# Mutations in a minibinder against a thioredoxin

The target is the thiol-disulfide isomerase/thioredoxin from Rhodobacterales.

Target sequence: MRWFISVVLYTALVLGANAQGADPAAIAQLREGSMRKLTLAESPQPVPQVAFTDAQGRELHLGDWSGKHVLVNFWATWCAPCRKELPALDALNRDLGGETFEVVTIAVGRNPLPAIERLFSELGVEHLPVYLDTRMELARAMGVLGLPVTVILDPQGREIARMTGDAEWDSDSARAIVAALTADADSAVQAPE

Starting binder: SLSDEEKREKLMEVVDKFIAERKANADLDNEDVINDFWAKASDKVMELSGNQNHYMLLAMVQDEFYDLVEAGDFDAARELMKKVFKKFEKVR

Predicted structure:
Amino acid sequence: MRWFISVVLYTALVLGANAQGADPAAIAQLREGSMRKLTLAESPQPVPQVAFTDAQGRELHLGDWSGKHVLVNFWATWCAPCRKELPALDALNRDLGGETFEVVTIAVGRNPLPAIERLFSELGVEHLPVYLDTRMELARAMGVLGLPVTVILDPQGREIARMTGDAEWDSDSARAIVAALTADADSAVQAPE
Amino acid sequence: SLSDEEKREKLMEVVDKFIAERKANADLDNEDVINDFWAKASDKVMELSGNQNHYMLLAMVQDEFYDLVEAGDFDAARELMKKVFKKFEKVR
């Protein structure tokens, strides 16, 4: 009887390991090219609940995205490497955004909405909603010291990874990382029966 | 490669061109004109340094720069940018 229970528990743990959140070491092995700059947290870290806004001035917090992985990108219209990566972030959100994943681009400092809209039109950006951190309160609270900075949040709104500088966010490496994160989280989160 | 002083001089050329154009067209002072200047200055910063941390130094002074330009205090606006560009040497 004890041996049968041990075998069942061992089998469930093996299957449960595949259903748990992505192992940082496994994610690290998916990093190639510019994605090698992605720094993985040893454990999920809480993020401050500091307000920012949408384009209409509605107050938001990063906790409003609970339930999905979020790729939070801090940028500005006047930041050249930020502009360089926007089409890739747009493609990533177009292709992988939905119930389990979202790209959230947050413009830091003074960015007039007409300037953002013109830039998005010029770059063909169609799948990135506009969010604003005009007073830089969120960016400072999250330790953003340069632009661009990208932070990955888990479904509990905790920081699990960070990148300073631009990257090819629509590369096979970036897509594989997002797929690995969302596949494991879906399995682990959706089995409470 | 350019010295720190030569880099600052090239950055100040962008500032001085904007101030000259703005003085010539004071009635055209709107957020778009200043935002376009900010993009040009930032592009020159990336060309000369490539250091993403310099962007946050620029972001920190945006409102002060806009207020000085709106008030027509171009000497103070120029000095603000000169101080910011000098700080680049201390932020690696």
């Amino acid at each position: 009887m004890r041996w049968f229970i041990s075998v069942v528990l061992y089998t469930a743990l093996v299957l449960g390991a595949n259903a748990q959140g992505a192992d940082p070491a496994a994610i690290a092995q998916l990093r190639e090219g510019s994605m090698r700059k992605l720094t993985l947290a040893e454990s999920p870290q809480p993020v401050p609940q500091v307000a920012f806004t949408d384009a209409q001035g509605r107050e938001l917090h990063l906790g409003d995205w609970s339930g999905k992985h979020v790729l939070v990108n801090f940028w500005a219209t006047w930041c050249a490497p930020c502009r360089k990566e926007l089409p890739a972030l747009d493609a990533l959100n177009r292709d992988l955004g939905g119930e389990t994943f979202e790209v959230v681009t947050i413009a830091v400092g003074r960015n007039p909405l007409p300037a953002i809209e013109r830039l998005f039109s010029e770059l063909g950006v169609e799948h990135l909603p506009v969010y604003l951190d005009t007073r830089m309160e969120l960016a400072r609270a999250m330790g953003v010291l340069g632009l661009p900075v990208t932070v990955i949040l888990d479904p509990q709104g905790r920081e699990i990874a960070r990148m300073t500088g631009d990257a090819e966010w629509d590369s096979d490496s970036a897509r594989a990382i997002v797929a690995a994160l969302t596949a494991d989280a879906d399995s682990a989160v959706q089995a409470p029966e | 490669s350019l010295s720190d002083e030569e880099k600052r001089e090239k950055l100040m050329e962008v500032v001085d061109k904007f101030i000259a154009e703005r003085k010539a067209n004071a009635d055209l002072d709107n957020e778009d004109v200043i935002n376009d200047f900010w993009a040009k200055a930032s592009d020159k910063v990336m060309e000369l340094s490539g250091n993403q941390n310099h962007y946050m130094l620029l972001a920190m002074v945006q409102d002060e720069f806009y207020d000085l330009v709106e008030a027509g205090d171009f000497d103070a606006a120029r000095e603000l940018m000169k101080k910011v560009f000098k700080k680049f040497e201390k932020v690696r």

Every structure and binding outcome here comes from a prediction model, and none is measured in the laboratory.

## Leucine 58 to lysine

We begin in the binder's third helix, where mutating leucine 58 to lysine is expected to reduce affinity. Leu58 rests against the target's Trp78, while lysine finds no lasting partner. A charge probably suits this aromatic surface poorly.

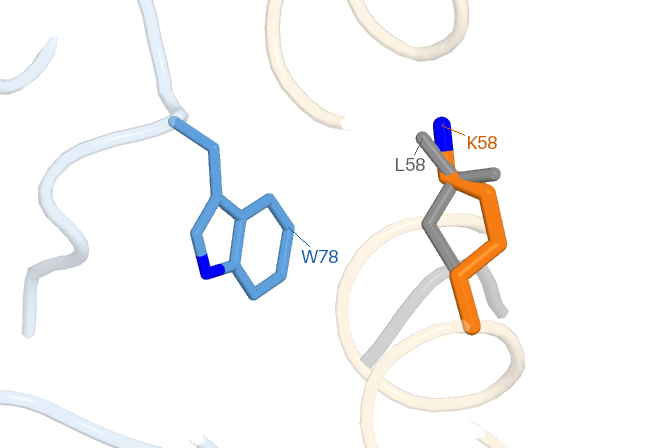
Leucine 58 to lysine beside target Trp78, with the old side chain gray, the new one orange and the target blue. Dashes in these pictures mark polar contacts in a single prediction; a bond that most other predictions lack is treated as absent in the text.

## Aspartate 32 to alanine

In helix 2, aspartate 32 to alanine is predicted to be tolerated. The salt bridge to target Arg118 disappears, so it seems dispensable. Without a gain, we keep our baseline, the best design so far.

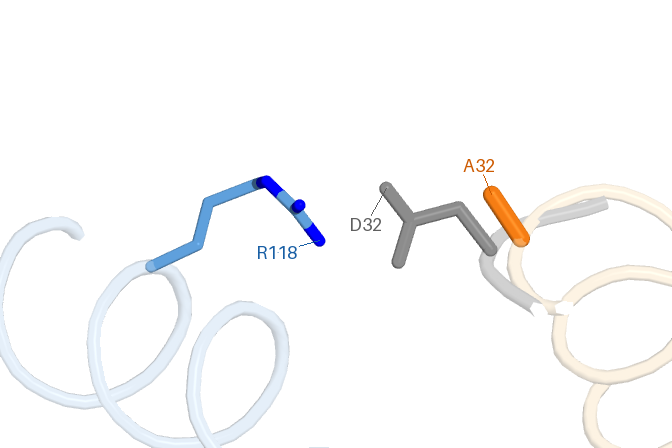
Aspartate 32 to alanine beside target Arg118.

## Glutamate 31 to histidine, methionine 60 to leucine

Pairing glutamate 31 to histidine with methionine 60 to leucine ranks lower. His31 gives up a salt bridge to target Arg110 and contact with Pro112, while Leu60 still meets target Met136. Either mutation could be responsible.

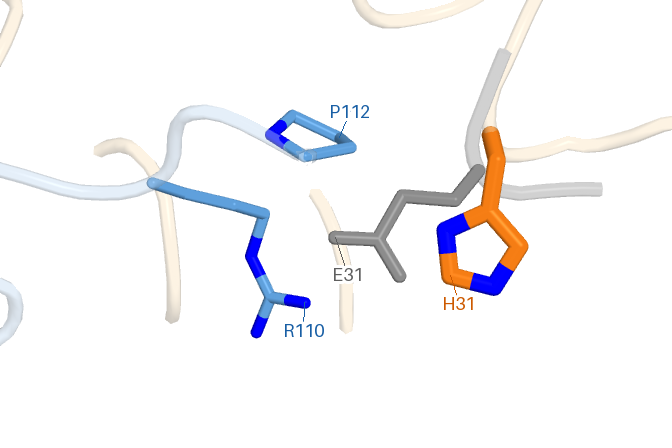
Glutamate 31 to histidine near target Arg110 and Pro112.

## Aspartate 32 to leucine, asparagine 35 to phenylalanine

Aspartate 32 to leucine with asparagine 35 to phenylalanine ranks about level, so the baseline stays. Phe35 reaches beyond target Pro112 to Trp78 and Ala115, while the Arg118 bridge goes. The added packing brings no evident net benefit.

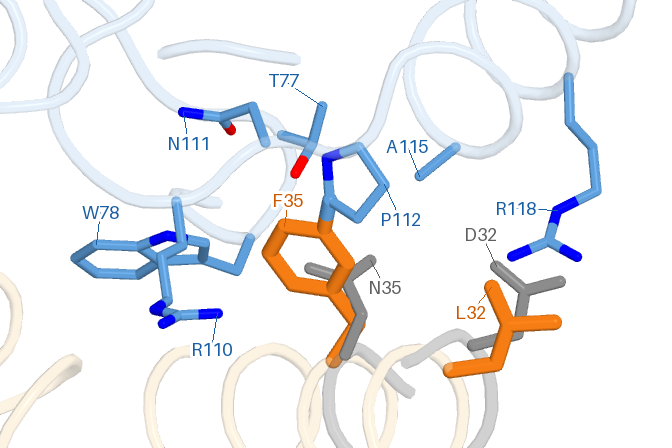
Aspartate 32 to leucine and asparagine 35 to phenylalanine near target Trp78, Pro112, Ala115 and Arg118.

## Alanine 59 to methionine

Back in helix 3, alanine 59 to methionine is predicted to be damaging. Alanine already touches target Trp78 and Met136. Methionine adds Val108 and Leu147, but the binder's Met56 loses Leu147, which suggests crowding.

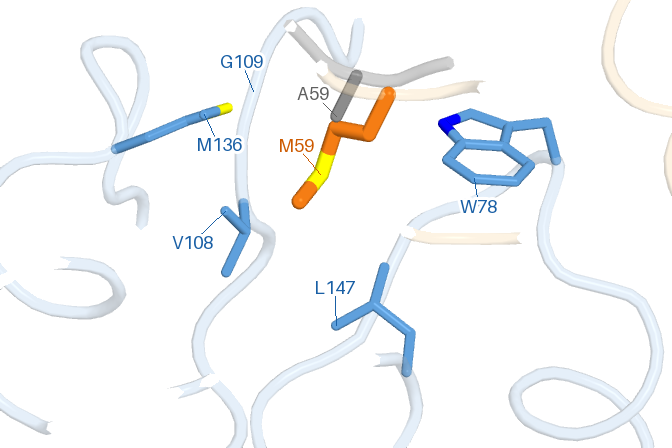
Alanine 59 to methionine among target Trp78, Val108, Met136 and Leu147.

## Glutamate 31 to methionine, alanine 39 to valine

Together, glutamate 31 to methionine and alanine 39 to valine are expected to enhance affinity, and both enter the baseline. Met31 only grazes target Arg110, giving up the salt bridge. Val39 offers more nonpolar surface to target Trp78, which also gains a hydrogen bond from binder Gln62. A better fit around that ring may outweigh the lost contacts, though we cannot credit either mutation alone.

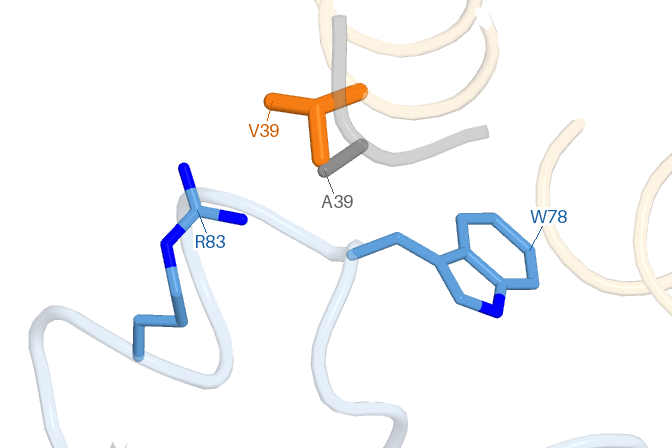
Alanine 39 to valine near target Trp78 and Arg83.

## Aspartate 43 to glutamate, alanine 76 to glycine

This step combines aspartate 43 to glutamate with alanine 76 to glycine, and it ranks lower. Asp43 brushes target Ala80 and Arg83, and Glu43 only Ala80. Position 76, in helix 4, makes no stable target contact either way. The contacts explain little, though glycine may loosen that helix.

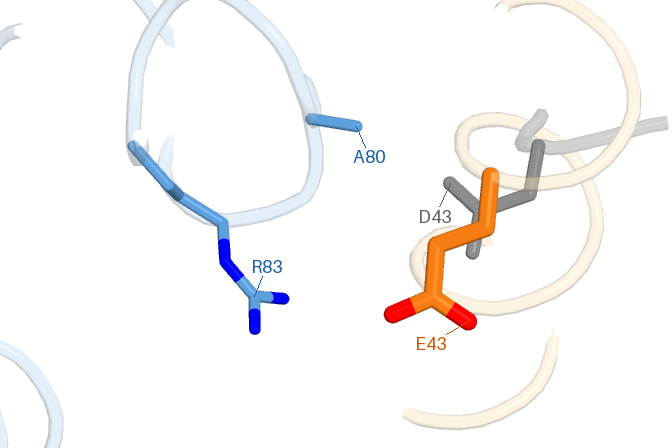
Aspartate 43 to glutamate near target Ala80 and Arg83.

## Alanine 59 to methionine, tyrosine 66 to arginine

Alanine 59 to methionine, now with tyrosine 66 to arginine, is expected to reduce affinity sharply. Met59 reaches target Leu147 as binder Tyr55 and Met56 lose it. Arg66 keeps tyrosine's contact with target Arg110 but brings like charges together, plausibly adding repulsion to crowding.

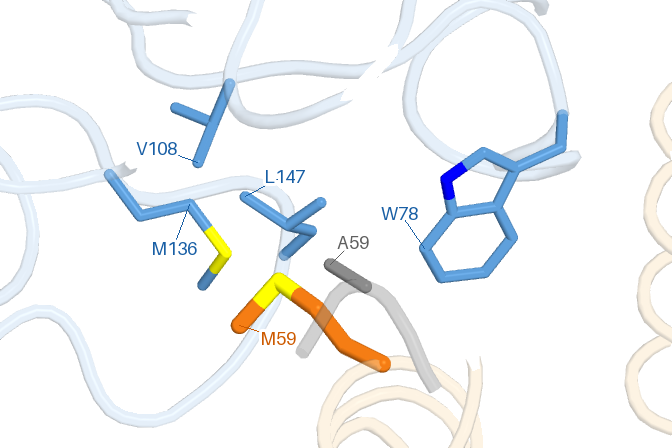
Alanine 59 to methionine beside target Trp78, Val108, Met136 and Leu147.

## Tyrosine 55 to phenylalanine

Mutating tyrosine 55 to phenylalanine in helix 3 ranks lower. Both rings lie against target Trp78, Cys79, Pro81 and Leu147. The hydroxyl appears to matter, but the contacts do not tell us why.

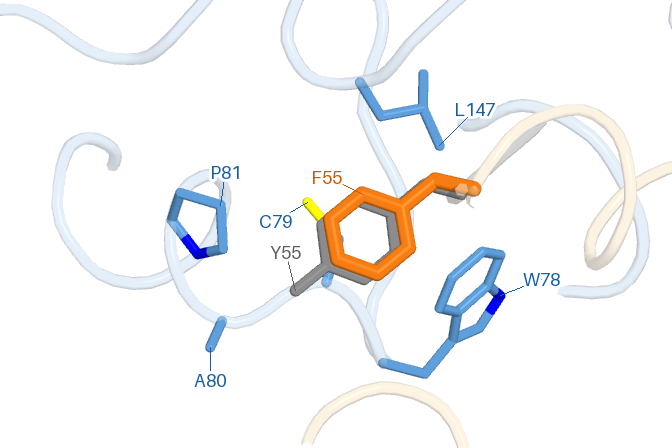
Tyrosine 55 to phenylalanine among target Trp78, Cys79, Pro81 and Leu147.

## Glutamine 62 to methionine

Further along that helix, glutamine 62 to methionine is predicted to be very damaging. Methionine retains packing against target Trp78 and Arg110 but loses the hydrogen bond to Trp78. This site seems to need a polar group.

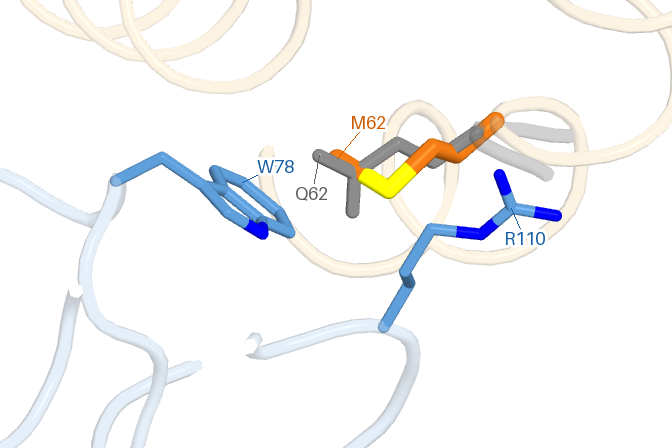
Glutamine 62 to methionine beside target Trp78 and Arg110.

## Glutamine 52 to tryptophan, tyrosine 66 to glutamate

With glutamine 52 to tryptophan and tyrosine 66 to glutamate, the design ranks far lower. Trp52 covers more of the target but loses glutamine's hydrogen bonds to the backbone of Leu147 and Gly165 there. Glu66 gains a salt bridge to target Arg110, which apparently cannot offset the missing bonds, the missing tyrosine ring, or both.

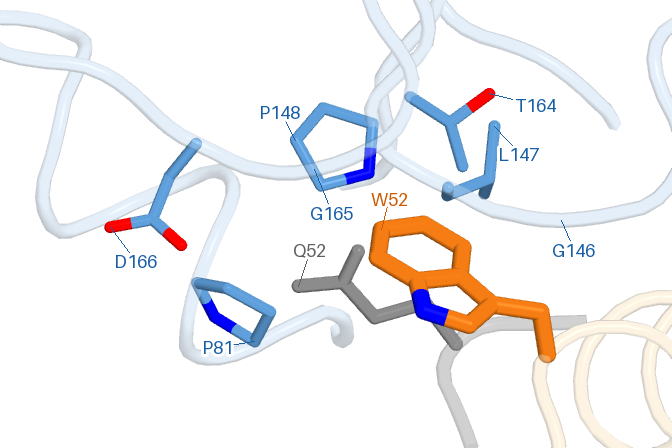
Glutamine 52 to tryptophan near target Gly146, Leu147, Pro148, Thr164 and Gly165.

## Leucine 58 to isoleucine, alanine 59 to phenylalanine

Leucine 58 to isoleucine plus alanine 59 to phenylalanine is expected to reduce affinity greatly. Ile58 still meets target Trp78. Phe59 extends to target Val108, Met136 and Leu147, while Leu147 loses its backbone bond with binder Gln52 and its contact with binder Tyr55. Bulk at 59 is again a suspect, although isoleucine may contribute.

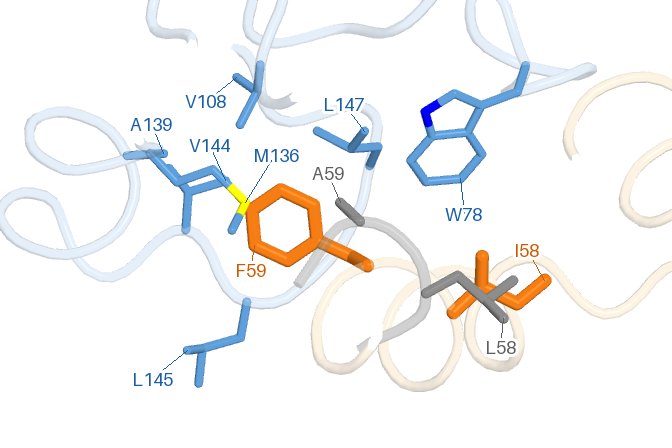
Leucine 58 to isoleucine and alanine 59 to phenylalanine near target Trp78, Val108, Met136 and Leu147.

## Tryptophan 38 to tyrosine

In helix 2, tryptophan 38 to tyrosine is predicted to be advantageous, and we carry it forward. Both rings contact target Trp78. Binder Ser42 now hydrogen-bonds to the target backbone at Trp78 and Ala80, although binder Gln62 loses its bond to Trp78. The smaller ring may let the helix settle more snugly.

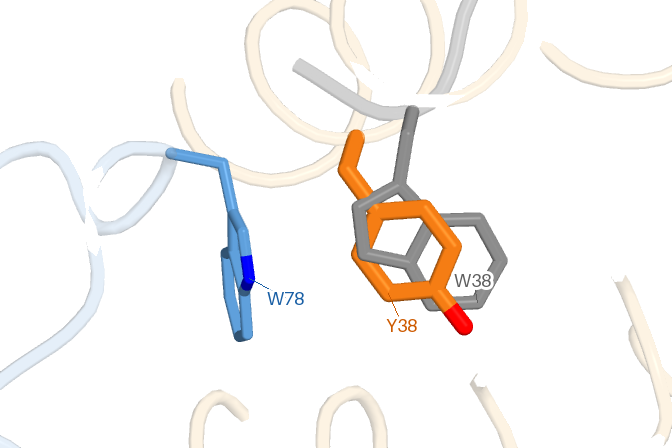
Tryptophan 38 to tyrosine beside target Trp78.

## Glutamine 62 to arginine

Glutamine 62 to arginine ranks lower than this baseline. Arginine preserves contact with target Trp78 and Arg110, including a hydrogen bond to the Arg110 backbone, while binder Met56 loses target Met136. Positive charge beside Arg110 is a plausible cost.

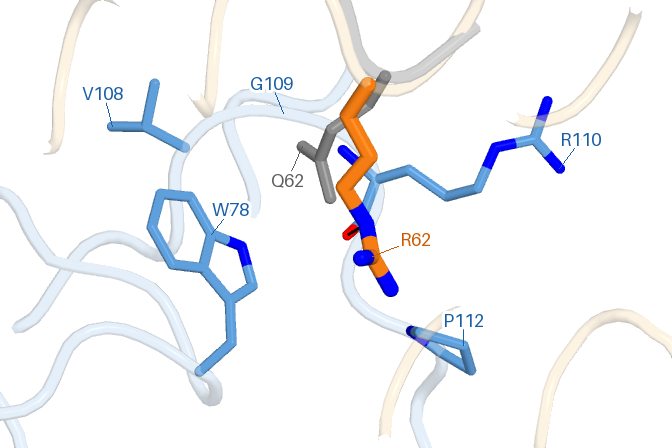
Glutamine 62 to arginine near target Trp78 and Arg110.

## Glutamine 52 to glutamate, asparagine 53 to arginine

Early in helix 3, glutamine 52 to glutamate with asparagine 53 to arginine ranks higher, and both join the baseline. Glu52 keeps the backbone bond to target Leu147 and trades contact with Gly165 for Gly146. Arg53, like asparagine, only skims target Leu145 and Gly146. These small shifts neither explain the gain nor single out one mutation.

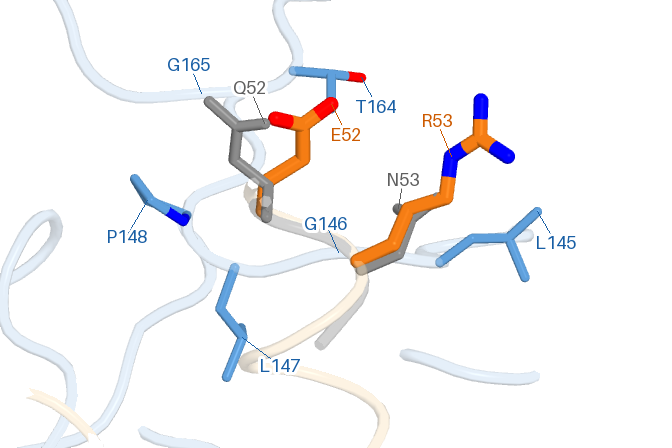
Glutamine 52 to glutamate and asparagine 53 to arginine near target Leu145, Gly146, Leu147 and Thr164.

## Tyrosine 38 to alanine, tyrosine 66 to glutamate

Combining tyrosine 38 to alanine with tyrosine 66 to glutamate is predicted to be damaging. Ala38 still touches target Trp78, and Glu66 again pairs with target Arg110. Removing two aromatic rings probably costs more than the salt bridge returns.

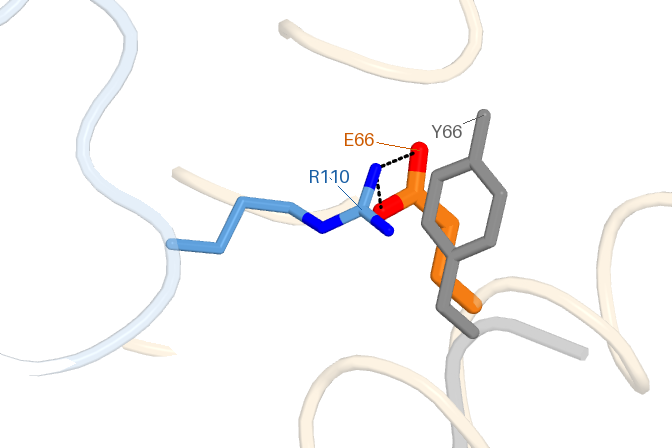
Tyrosine 66 to glutamate beside target Arg110.

## Tyrosine 38 to serine

On its own, tyrosine 38 to serine is expected to reduce affinity steeply. Serine still touches target Trp78, but binder Val39 loses that contact as binder Phe37 gains it, and Ser42 loses its bonds to the target backbone. Without a ring at 38, helix 2 seems to shift.

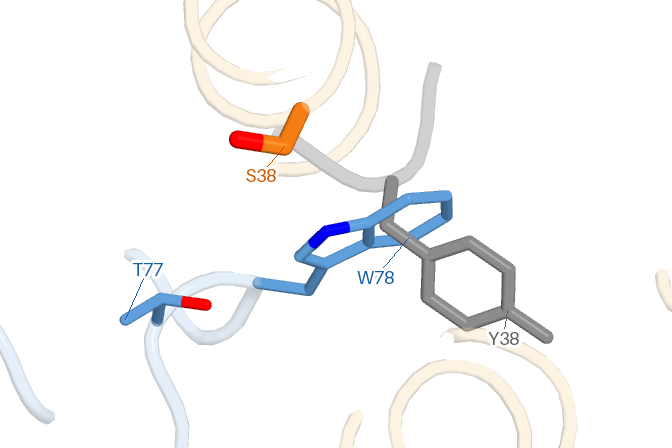
Tyrosine 38 to serine beside target Thr77 and Trp78.

## The design and its interface

The best design of the series is: SLSDEEKREKLMEVVDKFIAERKANADLDNMDVINDFYVKASDKVMELSGNERHYMLLAMVQDEFYDLVEAGDFDAARELMKKVFKKFEKVR

It carries Met31, Tyr38, Val39, Glu52 and Arg53, ranks far higher than the start, and has a confidently predicted interface.

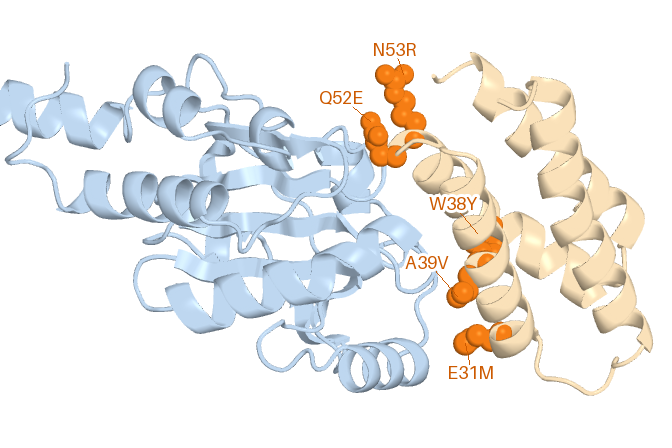
The whole final complex, with the target pale blue, the binder pale orange and side chains that differ from the start as orange spheres.

So what does this target want? The predictions favor a binder that surrounds the target's Trp78 with tyrosines at 38 and 55, nonpolar residues such as Val39 and Leu58, and a small alanine at 59. Binder Met46 and Met56 extend the packing to target Pro81 and Leu147, respectively. Binder Ser42 and the backbone of Glu52 hydrogen-bond to the target's main chain, while binder Asp43 pairs with target Arg83. Around target Arg110, the favored arrangement is a neutral, polar Gln62, an acidic Asp63 and an aromatic Tyr66.

The predictions argue against bulk at 59, lysine at 58, small residues at 38, phenylalanine at 55, methionine at 62 and positive charge near target Arg110, and possibly against tryptophan at 52. They tend to reward a close fit around Trp78 over extra packing or salt bridges elsewhere.